The target is a bacterial antitoxin VbhA domain-containing protein.

Target sequence: MNDIDARLSPDEVAQARERRLVAMHLQEIEGNPLDADDIAMFEMFEREGWSHERCRAHIMERAAIAKSARAAE

Starting minibinder, 80 residues: SPEESLKTLKDSLEAVIEDVEEAIKKVKKKVKKNPKKMKKTEKIVATVERVKKKRKAADNPEELLVLFVVMIKKLKAEAN

Folding the sequences together gives this model.
Amino acid sequence: MNDIDARLSPDEVAQARERRLVAMHLQEIEGNPLDADDIAMFEMFEREGWSHERCRAHIMERAAIAKSARAAE
Amino acid sequence: SPEESLKTLKDSLEAVIEDVEEAIKKVKKKVKKNPKKMKKTEKIVATVERVKKKRKAADNPEELLVLFVVMIKKLKAEAN
């Protein structure tokens, strides 16, 4: 089965949301708050039930764009 | 498998960490006579070191995904 097409179950989504909120708040304490766009992205992942692999791929695309923008400077 | 998926996330996070470390190295060369910019860079270095430790210790994928986003934001900050 292709992991990108797999969906998390409702129980898995609930766990993912709880873990994301804890991790996010710990990063806020360390001075690394996520912005509204970041939170909206996680909420979309959770609403759509995206697999962790699909989430990783989406985030890696954002990293590639950021790297390309830096190199253009 | 859950173990392979976690490893893939850890490997991907390591790649982004390396990109941030490279960016820091370049920025340090440009800003070493500007104390305010050097302090900002030092804060990012401290964050990278904490994320490296968390990557090794992480036991759930969501923690790794959040750390990903934090590192991408630092990569963008070094581009500015």
């Amino acid at each position: 089965m292709n992991d990108i097409d797999a969906r998390l179950s409702p129980d898995e989504v609930a766990q993912a949301r709880e873990r994301r909120l804890v991790a996010m708040h710990l990063q806020e304490i360390e001075g690394n708050p996520l912005d509204a766009d970041d939170i909206a992205m996680f909420e979309m992942f959770e609403r759509e039930g995206w697999s962790h692999e699909r989430c990783r791929a989406h985030i890696m695309e954002r990293a590639a764009i950021a790297k390309s923008a830096r190199a253009a400077e | 498998s859950p173990e392979e998926s976690l490893k893939t996330l850890k490997d991907s996070l390591e790649a982004v960490i390396e990109d941030v470390e490279e960016a820091i190295k370049k920025v340090k060369k440009k800003v070493k006579k500007n104390p305010k910019k050097m302090k900002k860079t030092e804060k990012i270095v401290a964050t990278v070191e904490r994320v490296k430790k968390k990557r090794k210790a992480a036991d759930n994928p969501e923690e790794l995904l959040v750390l990903f986003v934090v590192m991408i934001k630092k990569l963008k900050a070094e581009a500015n």

Every structure and every effect on binding described here is a computed prediction, so treat each as an informed guess rather than a measurement.

Val70, on the binder's third helix, rests against the target's Gln27 and Asn32. Might the V70N mutant be expected to bind more poorly? Yes, poorer binding is expected, and the starting design remains the parent, the best design so far. The asparagine hydrogen-bonds to Gln27 and the backbone of Asn32, while binder Lys73 gains a bond to the backbone of target Pro33. Polar groups must shed water to pair up, so these bonds probably fail to repay the loss of valine's packing.

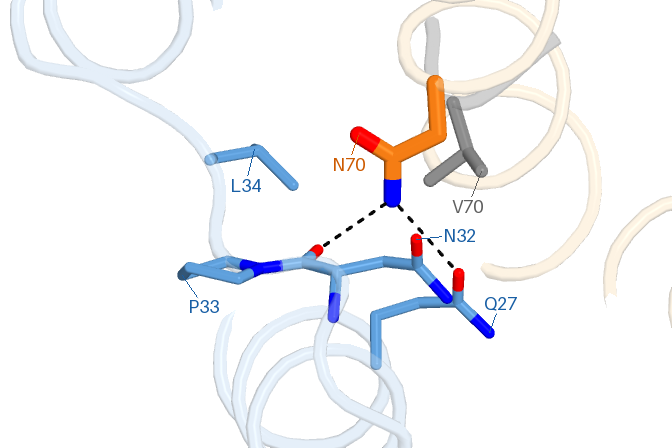
V70N, with the old side chain in gray, the new one in orange, and target Gln27, Asn32, Pro33 and Leu34 in blue. The close-ups each come from a single predicted structure, whose polar contacts are dashed; the description keeps to bonds found in a majority of the models.

On the same helix, binder Glu63 only grazes target Ala23. What does E63Y do to binding? It is predicted to impair it, so the glutamate stays. Tyrosine does settle against Ala23, and that closer contact doesn't explain the loss. Perhaps a large, rigid ring is awkward to accommodate here.

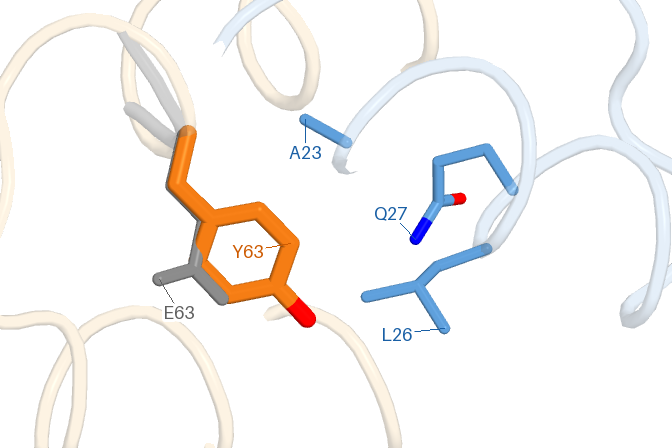
E63Y beside target Ala23, Leu26 and Gln27.

Ala79, in the binder's tail, lies against target Arg70. What would you expect A79P to do to the strength of binding, if anything? The prediction is that it strengthens it, and this mutant becomes the parent. Proline itself hardly reaches Arg70, but binder Leu75 now packs against that arginine and forms a backbone hydrogen bond with it, and binder Ser12 meets target Met60. Proline restricts the backbone, so it may help by steadying the end of the third helix.

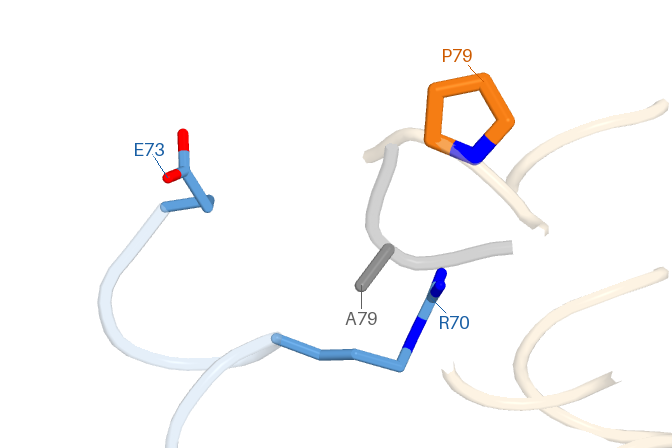
A79P with target Arg70 and Glu73.

Phe68, midway along the binder's third helix, sits against target Ile59 and Met60. Is F68L better, worse or a tie? Better, as modelled, and the change is carried forward. Leucine keeps only the Ile59 contact, but binder Val16 now reaches Met60 and binder Leu67 meets target Gln27, although binder Ile72 loses target Arg62. A plausible reading is that the ring takes up too much room, and a smaller side chain lets its neighbours close in.

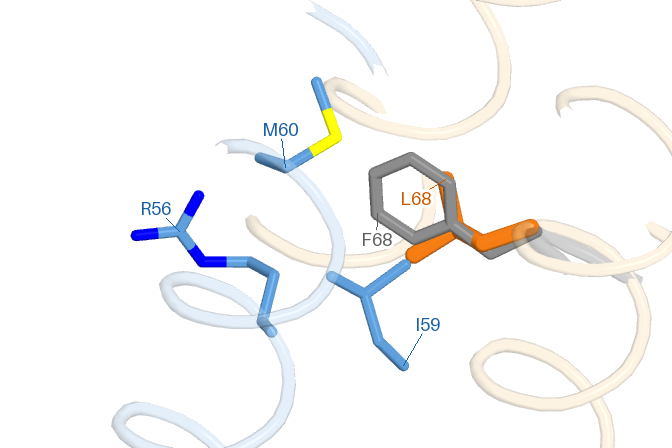
F68L facing target Arg56, Ile59 and Met60.

Val16, on the binder's first helix, now touches target Met60. With V16I, is binding tightened or loosened? Seemingly neither, going by the prediction, so the parent keeps valine. Isoleucine holds on to Met60 and extends to target Ala63, but one extra carbon probably buries too little surface to matter.

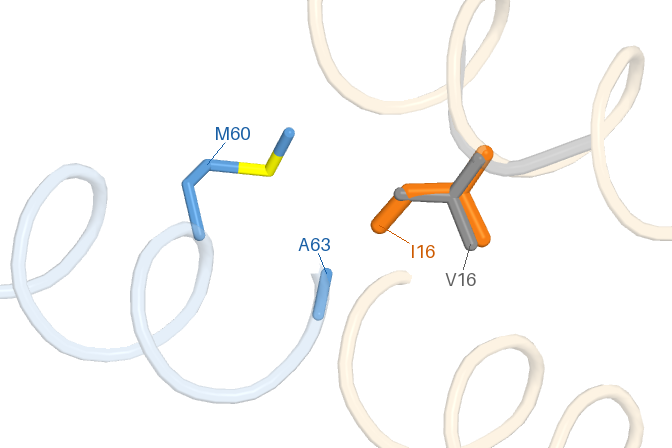
V16I next to target Met60 and Ala63.

Glu78, in the binder's tail, hydrogen-bonds to target Arg70 through its backbone. Is the interaction with the target likely to be reinforced by E78L? Yes, it is predicted to be reinforced, and Leu78 joins the parent. The backbone bond persists, and binder Ile72 regains its contact with target Arg62. The leucine side chain finds no target partner of its own, so the contacts leave the gain largely unexplained. It may act indirectly, through the way the tail sits.

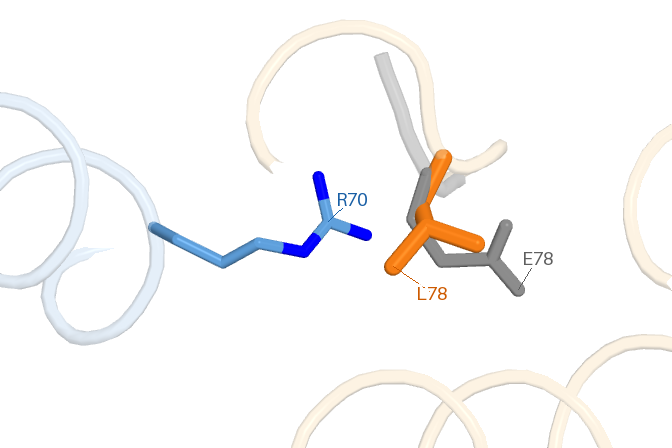
E78L alongside target Arg70.

Val27, on the binder's first helix, just brushes target Arg70. Might V27A be expected to weaken binding? No, predicted binding is similar, and the parent stands. Alanine has no lasting contact with the target. Binder Asn80 picks up hydrogen bonds to target Glu73 and the Arg70 backbone, while binder Ile72 and Leu75 let go of target Arg62 and Lys67, respectively. These gains and losses may roughly cancel.

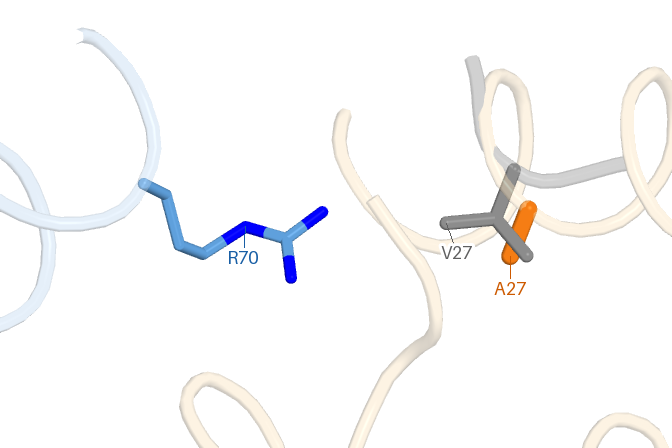
V27A shown with target Arg70.

Leu75, near the end of the binder's third helix, nestles against target Ala66, Lys67 and Arg70. What does L75I do to binding? It leaves computed binding about the same, so leucine is retained. Isoleucine gives up Lys67 but still touches Ala66 and Arg70, with a backbone hydrogen bond to the latter. Either shape of aliphatic side chain seems able to cover this patch.

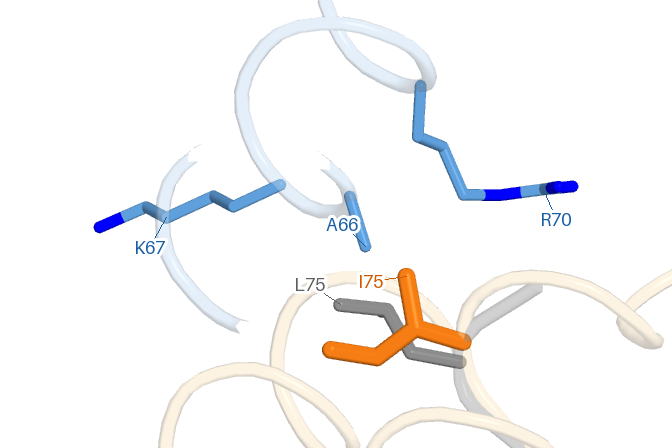
L75I among target Ala66, Lys67 and Arg70.

Asn60, in the loop before the binder's third helix, leans on target Arg19. What would you expect N60D to do to binding strength? Probably nothing, the prediction says, and the change is set aside. Aspartate leans on Arg19 too, without forming a salt bridge, and binder Glu62 loses its own bridge to that arginine. Placing another negative charge near a positive one does not guarantee another ion pair.

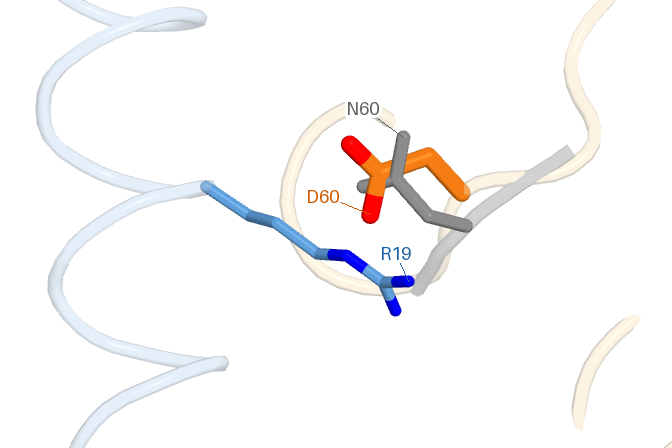
N60D beside target Arg19.

The binder's C-terminal Asn80 makes only glancing contact with target Arg70 and Glu73. Does N80R come out better, worse or tied? Tied in predicted binding, so the parent is unchanged. The new arginine lies against Glu73 and forms a salt bridge with it, but also brings its positive charge close to Arg70. The repulsion may offset the attraction.

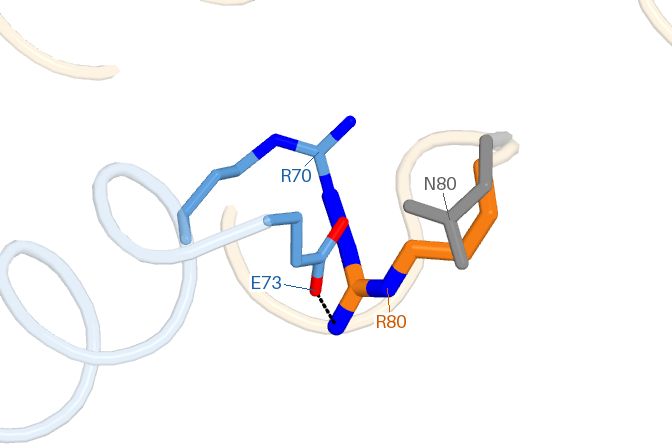
N80R near target Arg70 and Glu73.

Binder Glu63 still only skims target Ala23. Does E63L tighten binding or loosen it? Neither, as modelled, and glutamate stays. Leucine packs against Ala23 as tyrosine did, but without the penalty. This suggests that tyrosine's trouble lies in its size or shape rather than the lost charge, and that covering Ala23 from here earns little.

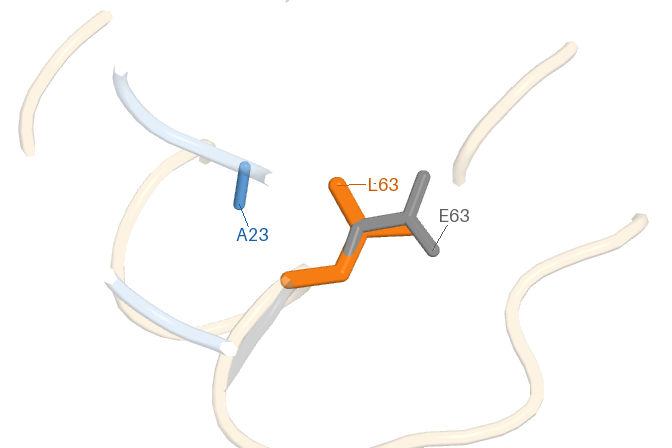
E63L next to target Ala23.

Lys54, on the binder's second helix, forms a salt bridge with target Glu30. Is K54A likely to reinforce the interaction with the target? No, it is predicted to leave it much as it is, and the parent keeps lysine. Alanine makes no steady contact, so the bridge looks dispensable, possibly because binder Arg50 also pairs with Glu30.

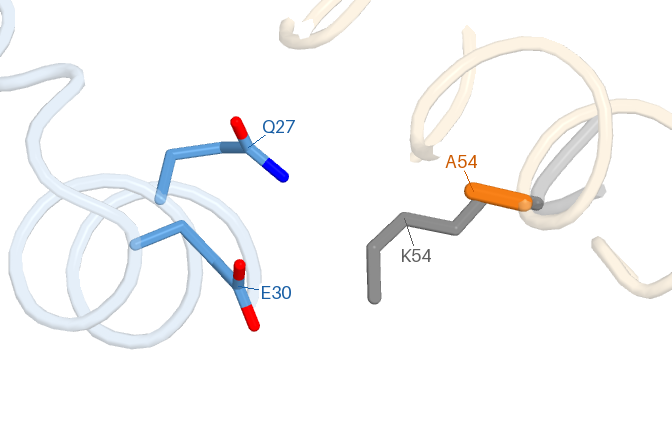
K54A with target Gln27 and Glu30.

Lys74, on the binder's third helix, donates a hydrogen bond to target Asn32. Should we expect the K74R mutant to bind more poorly? No, binding is expected to be similar, and the change is not kept. Arginine preserves the charge but scarcely reaches Asn32. The lost hydrogen bond is probably worth little, as is common where water can stand in for a partner.

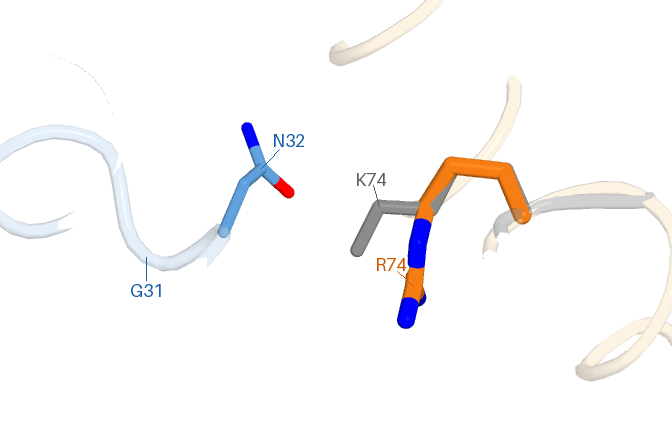
K74R by target Gly31 and Asn32.

Leu9, on the binder's first helix, lies along target Arg56. How does L9M affect binding? It leaves predicted binding essentially unchanged, so leucine remains. Methionine keeps the Arg56 contact and stretches to target His52. The cost of holding a more flexible side chain still may use up whatever that extra reach provides.

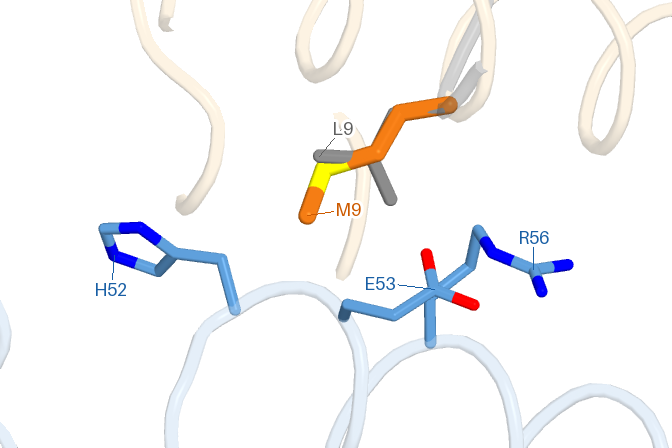
L9M facing target His52, Glu53 and Arg56.

Leu68, which replaced the binder's phenylalanine, rests on target Ile59. What would you expect L68A to do, if anything? Probably nothing to binding, according to the prediction, and Leu68 stays. Alanine has only a faint contact with Ile59, and binder Lys76 now sits near the like-charged target Arg62. Since alanine does about as well as leucine, the earlier gain here probably comes from removing the ring more than from anything leucine adds.

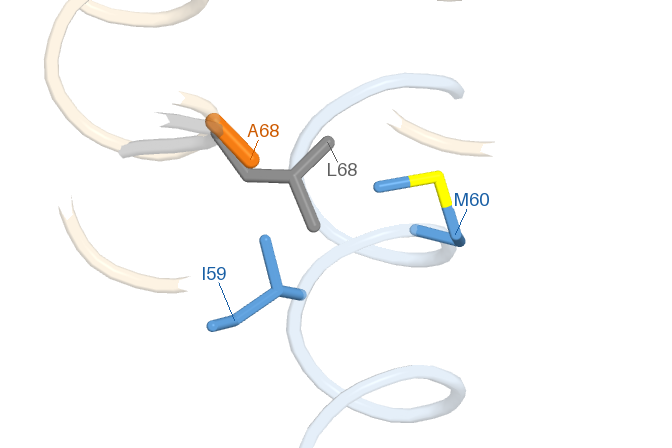
L68A opposite target Ile59 and Met60.

Glu62, at the start of the binder's third helix, touches target Ala16, Arg19, Arg20 and His52, with a salt bridge to Arg19 and a hydrogen bond to His52. Is E62D better, worse or a tie? A computed tie, which leaves the parent in place. The shorter aspartate loses Arg20 but keeps both polar links. Binder Val66 takes up Arg20 and binder Glu63 settles on target Ala23, so small adjustments seem to absorb the change.

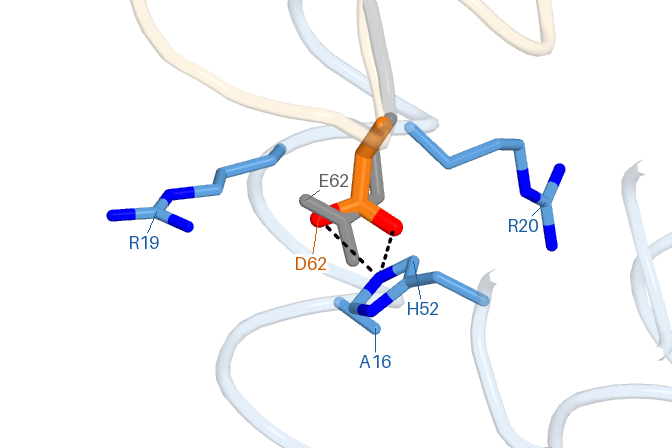
E62D among target Ala16, Arg19, Arg20 and His52.

E62L replaces that same binder glutamate, the partner of target Arg19 and His52, with a nonpolar side chain. Is binding tightened or loosened? Seemingly neither, in the prediction, so Glu62 is retained. Leucine loses the salt bridge and all contact with His52, yet still packs against target Ala16, Arg19 and Arg20. Nonpolar burial may be worth about as much here as the polar links it displaces.

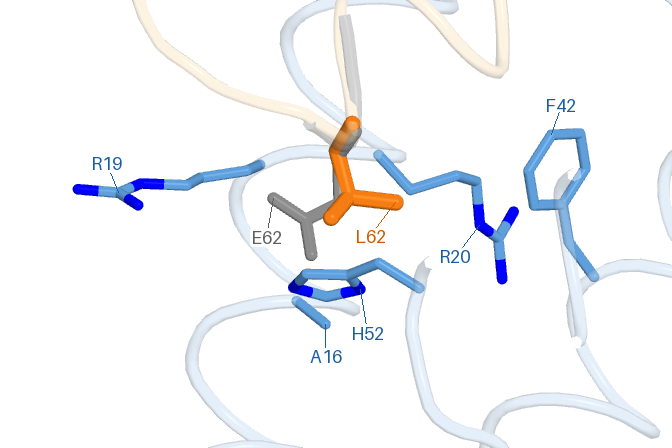
E62L with target Ala16, Arg19, Arg20, Phe42 and His52.

The best design overall carries F68L, E78L and A79P. It is predicted to bind far better than the starting design, and its interface is modelled with confidence.

Final sequence: SPEESLKTLKDSLEAVIEDVEEAIKKVKKKVKKNPKKMKKTEKIVATVERVKKKRKAADNPEELLVLLVVMIKKLKALPN

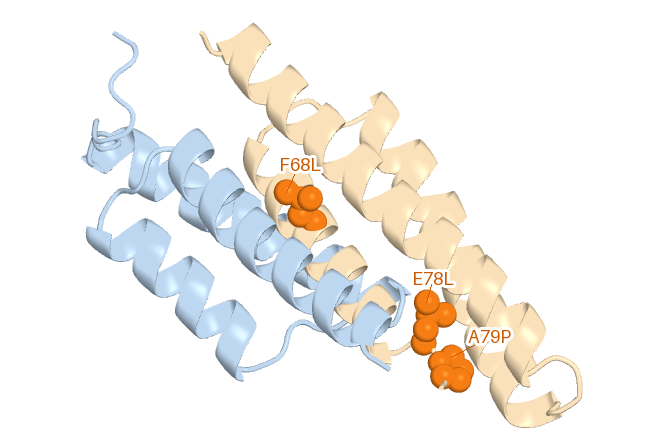
The whole final complex, with the target in pale blue, the binder in pale orange, and the side chains that differ from the start as orange spheres.

So what does this target want? The predictions favor a helix that lays aliphatic side chains across it. Binder Leu65, Val66, Val69 and Ile72 cover the patch around target Phe42 and Ile59, while binder Lys73, Arg50 and Asp19 pair with target Asp35 and Asp38, Glu30, and Lys67, respectively. Binder Thr8 and Ser12 meet target Arg56. None of these binder positions is varied here, so their importance is inferred from the structure alone.

Among the binder positions that are varied, the predictions favor valine over polar asparagine at 70, something smaller than phenylalanine at 68, and leucine and proline at 78 and 79, where the backbone engages target Arg70. Positions 9, 16 and 75 accept a similar nonpolar side chain, 62 takes an acid or leucine, and 54 can do without its charge. They argue against the aromatic rings tried at 63 and 68, and against counting on an extra hydrogen bond or salt bridge to pay for itself.